Nanobody design against UPF0102 protein IPN73_08325

The starting design is a 117-residue nanobody that lies against a helix and a strand of UPF0102 protein IPN73_08325, from a Saprospiraceae bacterium. All structures and binding outcomes here are computational predictions, and none has been measured. Numbering is sequential along each chain and follows no antibody scheme.

Target: MKNPSTRQKGDRGEAIALEYLISSGYTILETNWSAHKAEIDIIAKEGDTLIFIEVKTRTSPTAPERAVTLRKQQLIASAASQYQELIDHNWAIRFDIITVNYYSPQNFNLEHFKDAFFPGL

Starting design: QVQLQESGGGLVQPGGSLRLSCAASGSTSSISGNGWYRQAPGKQRELVAAIFKSGLALYADSVKGRFTISRDNAKNTVYLQMNSLKPEDTAVYYCTALVLSEQRDYWGQGTQVTVSS

In silico complex, binder last:
Amino acid sequence: MKNPSTRQKGDRGEAIALEYLISSGYTILETNWSAHKAEIDIIAKEGDTLIFIEVKTRTSPTAPERAVTLRKQQLIASAASQYQELIDHNWAIRFDIITVNYYSPQNFNLEHFKDAFFPGL
Amino acid sequence: QVQLQESGGGLVQPGGSLRLSCAASGSTSSISGNGWYRQAPGKQRELVAAIFKSGLALYADSVKGRFTISRDNAKNTVYLQMNSLKPEDTAVYYCTALVLSEQRDYWGQGTQVTVSS
């Protein structure tokens, strides 16, 4: 695996996002799920809604960028469509961003932006 | 505040077992989840296992089936049972406690695990 998923290597921001989601009542379906051109950091359910989540982590005092580029949105949408077909999910979906910004080695600020982008279905 | 202390590291031959312990003190009722991370020389720190308040556990693919995380709430202690150890498991192992209400990520000092003949 020369293209090791940096998402699977124990990225602390992803672990924090997972803890947050589980504590908030979400069901985790996948982590670091790949479809040939894209990786989705977390796939979860809230009730009947299928949620595709991008996690952005920073270790600087600068607030994390919330935007997902148009190209990235298209890649995520393609992977999401493949996942929906895989599990035969034909109802509500949502694309979220979770940001984890470390402003010191142990202190972070987590924000959850629901319905953060609409990549065009 | 939470303080974490690891113990149980050491030298072990390939195929052997070790049990790491992580004793938590302080505001332990505020802990949302616990975990174990490791860092080998020259490598980035990586998740080994995590355990949530619900009792659900997650594992890195490289340790699945060999390592087991557990928690004894009465003792405020998290364990990592490591079986079928391999040389690539050699690392400093750190326990963690996440306190979501404080948005704070606590780490122990680490314990060395060396797997070598």

On the helix, the binder's F52 and L98 both touch target E19, while its Y37, T96, D105 and W107 surround target R12. The binder's CDR3 loop also makes backbone hydrogen bonds to target Q106, in a loop, and F108, in the strand.

The first mutant changes S to H at position 32 in CDR1 and L to V at 98 in CDR3. Binder S32 grazes target E19, and L98 packs against target I16, E19 and F108. The predicted effect is strongly negative, with no reliable binding pose. Valine may be too short, though the histidine could also be responsible.

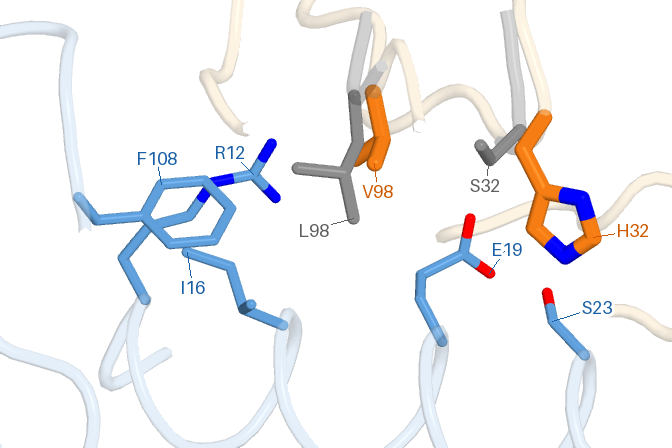
L to V at 98 and S to H at 32 near target I16, E19 and F108, with old side chains gray, new ones orange and target residues blue. Here and below, any dashes link polar atoms that lie close in one sampled model; the discussion ignores those that don't recur across predictions.

Next come L to S at position 98 and R to K at 104, where the arginine hydrogen-bonds to target Q106. The predicted effect is large and negative, and the complex cannot be modelled confidently. Serine probably leaves the greasy surface of target I16 and F108 uncovered.

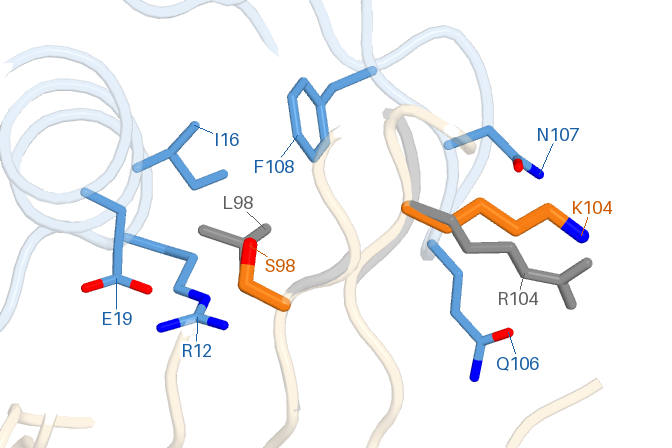
L to S at 98 and R to K at 104, with target I16, Q106 and F108.

Another mutant combines S to T at 32, F to Y at 52, L to Y at 98 and D to H at 105. Binder F52, in CDR2, rests on target L18, E19 and I22, and D105 forms a salt bridge with target R12. Together they have a sharply negative predicted effect and give no dependable pose. Crowding or the loss of the acid could explain it.

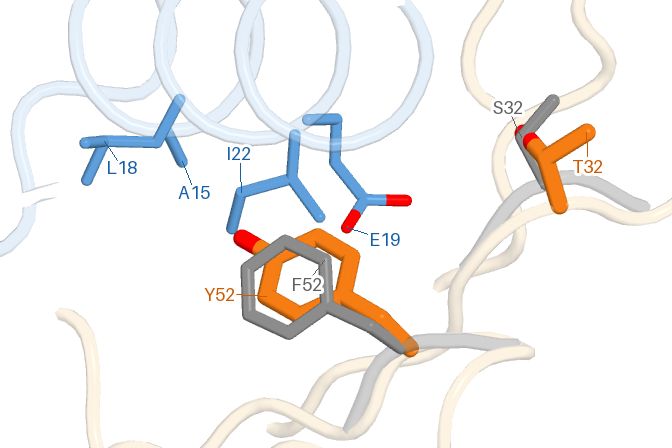
F to Y at 52 and S to T at 32 beside target L18, E19 and I22.

A single change, S to N at position 54, replaces a CDR2 serine with no stable target contact. The predicted effect is strongly positive, making this the best design so far. N54 packs against target I22. The binder also gains packing from S32 to target E19 and from F52 to A15, plus a backbone hydrogen bond from K53 to E19. Asparagine may settle the loop against the helix.

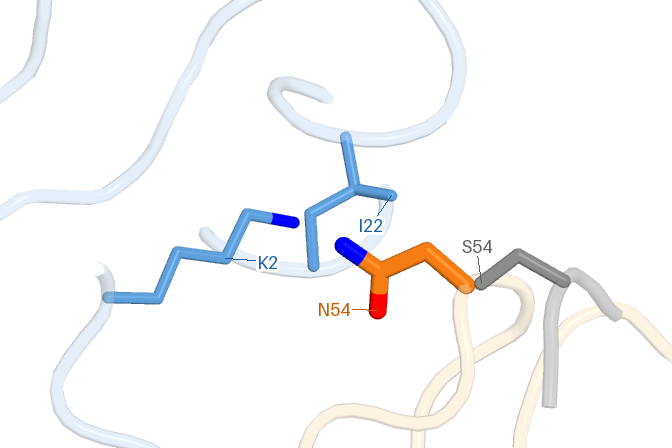
S to N at 54, with target K2 and I22.

On that design, N to S at 54 comes with L to W at 56, Q to Y at 103 and D to M at 105. Binder L56 brushes target I22 and I28, while Q103 packs on target F108 and hydrogen-bonds to the backbone of F108 and L110. The predicted effect is heavily negative, with no credible pose. Undoing N54 and removing the salt bridge are both plausible causes.

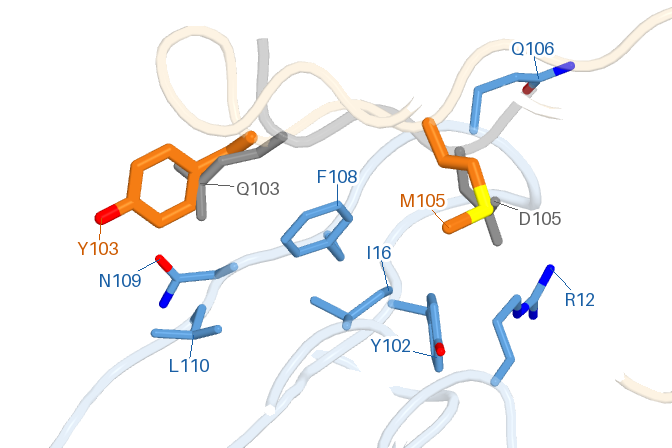
Q to Y at 103 and D to M at 105 near target R12, F108 and L110.

The following mutant has A to Y at 57, Y to I at 59, T to Y at 96 and Q to V at 103. Binder A57 and Y59 make little or no contact, T96 hydrogen-bonds to target R12, and Q103 lies along the strand. A large negative effect is predicted, and no pose is convincing. Tyrosine may crowd R12, and valine has no side-chain hydrogen bond to offer.

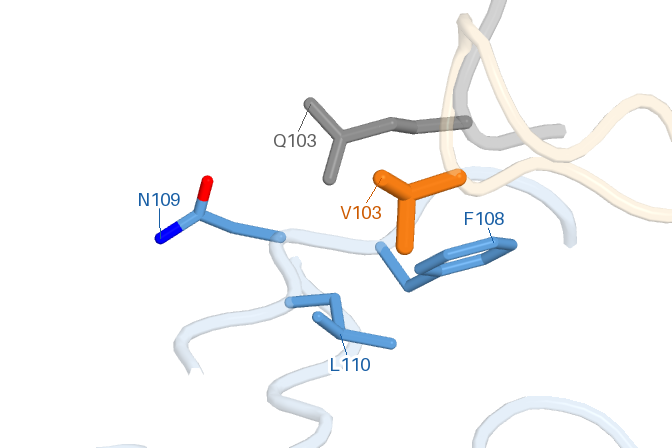
Q to V at 103 alongside target F108, N109 and L110.

S to N at position 32 and D to E at 105 alter binder residues that touch target E19 and, mainly, R12. The predicted effect is positive, and both changes carry forward. N32 adds a hydrogen bond to target S23. E105 keeps the salt bridge and the backbone bond to target Q106, but drops the aspartate's contacts with target Y102 and F108, while binder T96 loses R12. With so much lost, the contacts do not clearly explain the gain.

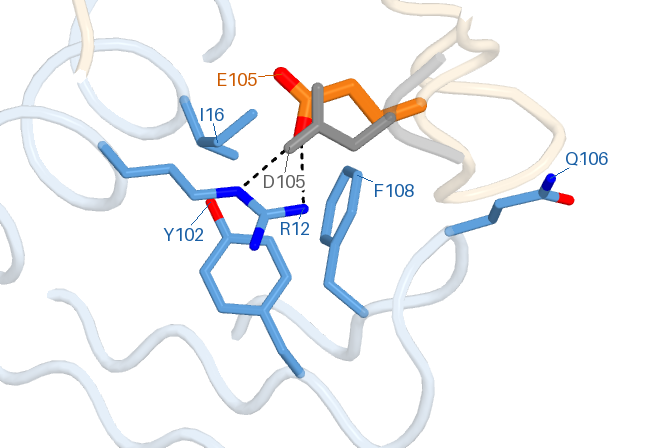
D to E at 105, with target R12, Y102, Q106 and F108.

The next set is N to S at 54, L to F at 98, L to I at 100 and Q to E at 103. The old residues touch target I22, the patch around I16, the E19–Y20 pair and the strand, respectively. The predicted effect is severely negative, leaving no trustworthy pose. With four contact sites altered, no one change can be blamed.

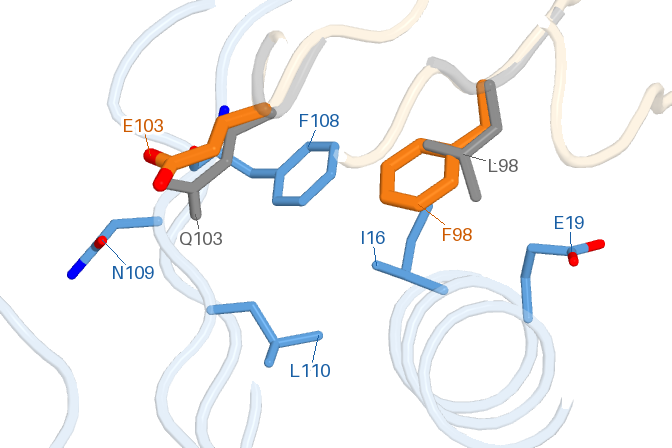
Q to E at 103 and L to F at 98 near target I16, F108 and L110.

L to Q at position 98, alone, replaces the leucine lying on target I16, E19 and F108. Its predicted effect is strongly negative, and no confident complex emerges. Glutamine is similar in size but polar, so this spot appears to need a hydrophobic side chain.

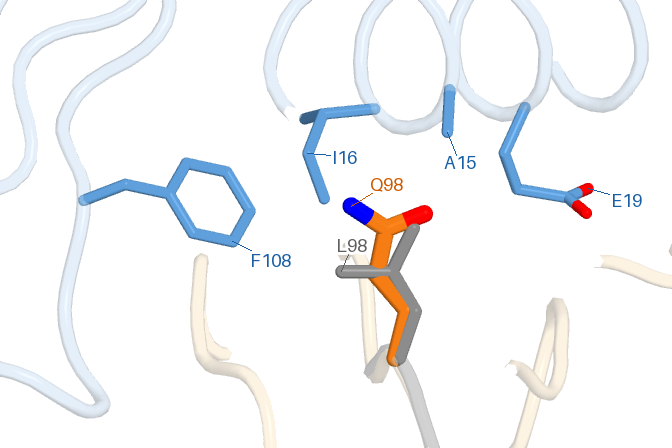
L to Q at 98 among target A15, I16, E19 and F108.

One mutant joins G to A at 33, K to S at 53, L to M at 56 and R to K at 104. Binder G33 and L56 only skim target E19 and I22, K53 bonds to E19 through its backbone, and R104 bonds to Q106. The predicted effect is positive, and this becomes the best design so far. A33 packs on target E19, S53 adds a side-chain hydrogen bond to it, and M56 reaches L18 and I28. K104 keeps only packing on Q106. A closer fit to the helix is the likely benefit.

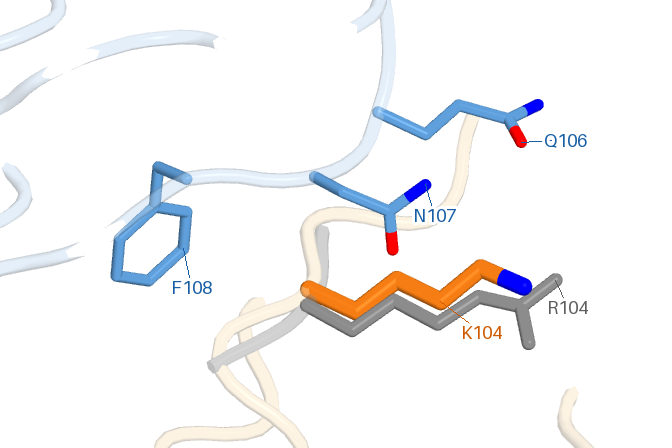
R to K at 104 next to target Q106, N107 and F108.

L to E at position 100 and E to L at 105 remove packing on target E19 and Y20 and the salt bridge to R12. A strongly negative effect is predicted, without a reliable pose. The new acid may be repelled by target E19, and leucine cannot balance the charge of R12.

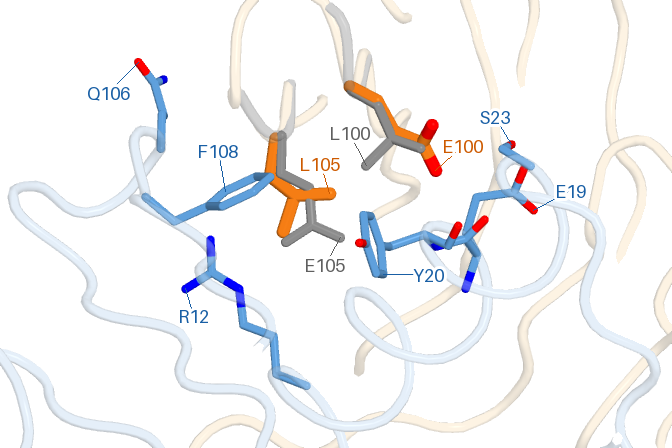
L to E at 100 and E to L at 105, with target R12, E19 and Y20.

S to N at 53, Q to W at 103, K to V at 104 and E to T at 105 replace binder residues contacting target E19, F108, Q106 and R12. The predicted effect is large and negative. The modelled binder moves to another surface, with W103 against target residues including A77, I93 and F95. Rewriting three consecutive CDR3 residues probably weakens its hold on the original site.

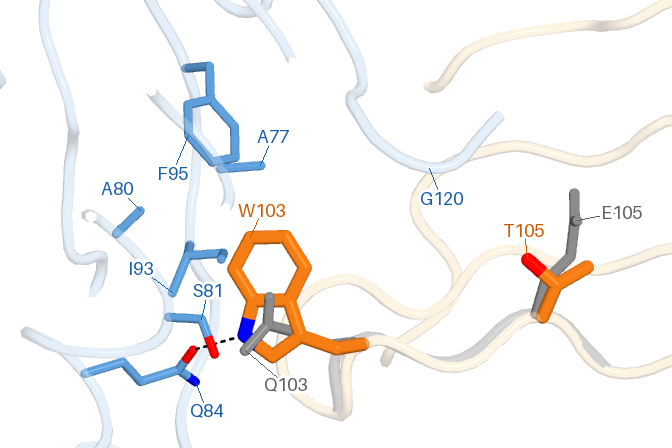
Q to W at 103 and E to T at 105, with target A77, I93, F95 and G120.

Four reversions follow: N to S at 32, S to K at 53, K to R at 104 and E to D at 105. The outgoing residues touch target E19, Q106 and R12. Here the predicted effect is negative. R104 and D105 regain hydrogen bonds to target Q106 and Y102, but position 53 loses its side-chain bond to E19 and binder M56 leaves L18. The helix contacts may matter more than those recovered.

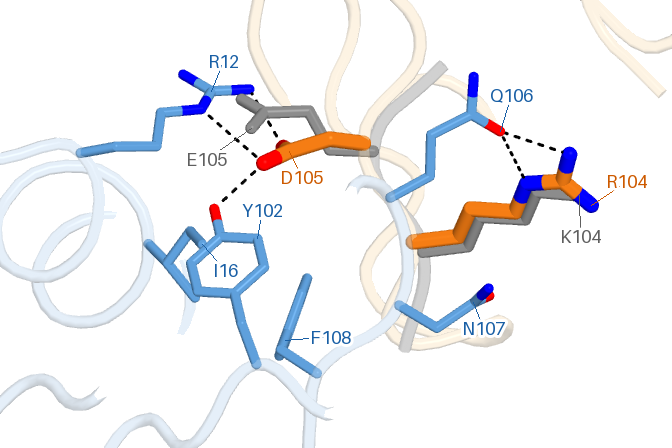
E to D at 105 and K to R at 104 near target R12, Y102 and Q106.

A further mutant carries A to G at 33, A to T at 57, L to K at 58 and K to Y at 104. Binder A33, L58 and K104 pack on target E19, L18 and Q106, and A57 has no lasting contact. The predicted effect is about neutral, and the changes are not kept. G33 loosens from target E19, K58 shifts to target T31 and N32, and Y104 adds target N107. Gains and losses may cancel.

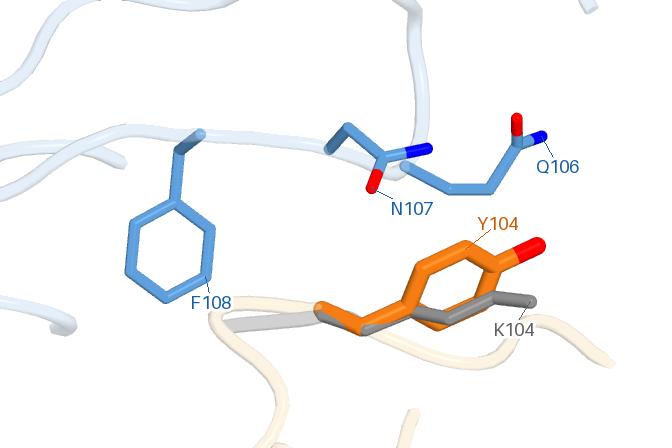
K to Y at 104 beside target Q106, N107 and F108.

K to R at position 104 is then made alone, at the contact with target Q106. The predicted effect is negligible, so lysine stays. Arginine packs on the same residue, suggesting that the earlier four-change gain and four-reversion loss came from other positions.

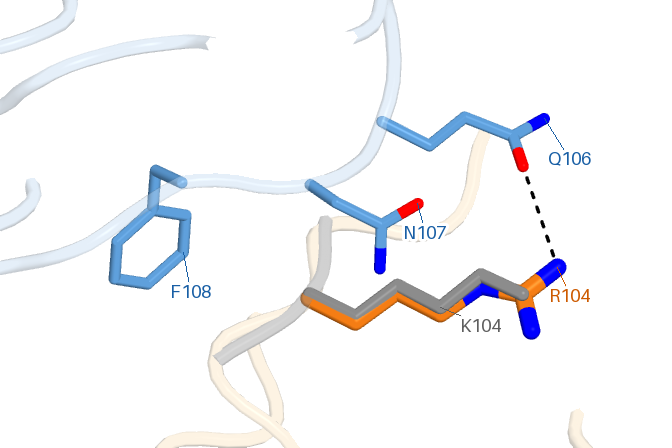
K to R at 104, with target Q106, N107 and F108.

N to T at 32, S to L at 53, M to L at 56 and L to K at 98 all affect the helix contact. Binder M56 touches target L18 and I28, and the other three meet target E19. The predicted effect is strongly negative, with no believable pose. Placing a charge against target I16 and F108 is a likely contributor.

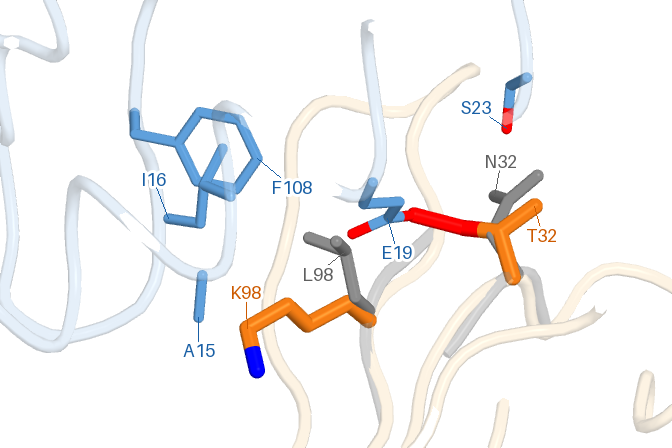
L to K at 98 and N to T at 32 near target I16, E19 and F108.

The best design overall carries N32, A33, S53, N54, M56, K104 and E105. It has a confidently modelled interface and is predicted to bind far better than the start.

Final design: QVQLQESGGGLVQPGGSLRLSCAASGSTSSINANGWYRQAPGKQRELVAAIFSNGMALYADSVKGRFTISRDNAKNTVYLQMNSLKPEDTAVYYCTALVLSEQKEYWGQGTQVTVSS

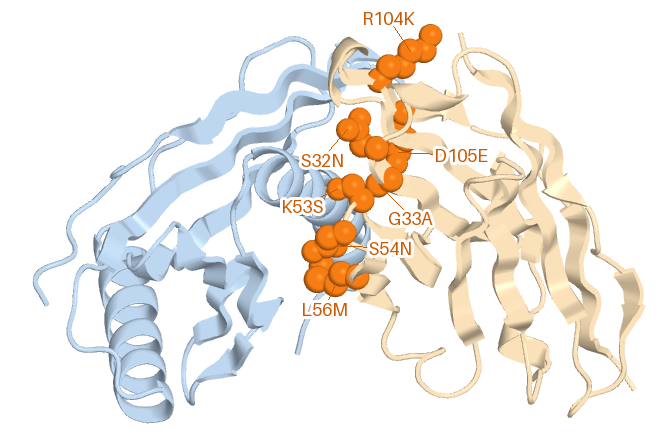
The whole final complex, with the target pale blue, the binder pale orange and side chains that differ from the start as orange spheres.

The predictions favor a binder that covers the target helix from R12 to I22 and pairs with the backbone at Q106 and F108. Leucine suits binder position 98. Glutamine alone there has a large negative predicted effect, as does every combination with a smaller, aromatic or charged replacement. Asparagine at 54, against target I22, gives the clearest single gain.

On evidence from grouped changes, the predictions also favor an acid at 105 for target R12, serine at 53 to hydrogen-bond with E19, and methionine at 56 over L18 and I28. Binder F52, L100 and Q103 are best retained, though none was changed alone. Position 104 accepts lysine or arginine. The main things to avoid are polarity at 98, losing the acid at 105 and wholesale rewriting of CDR3 along the target strand.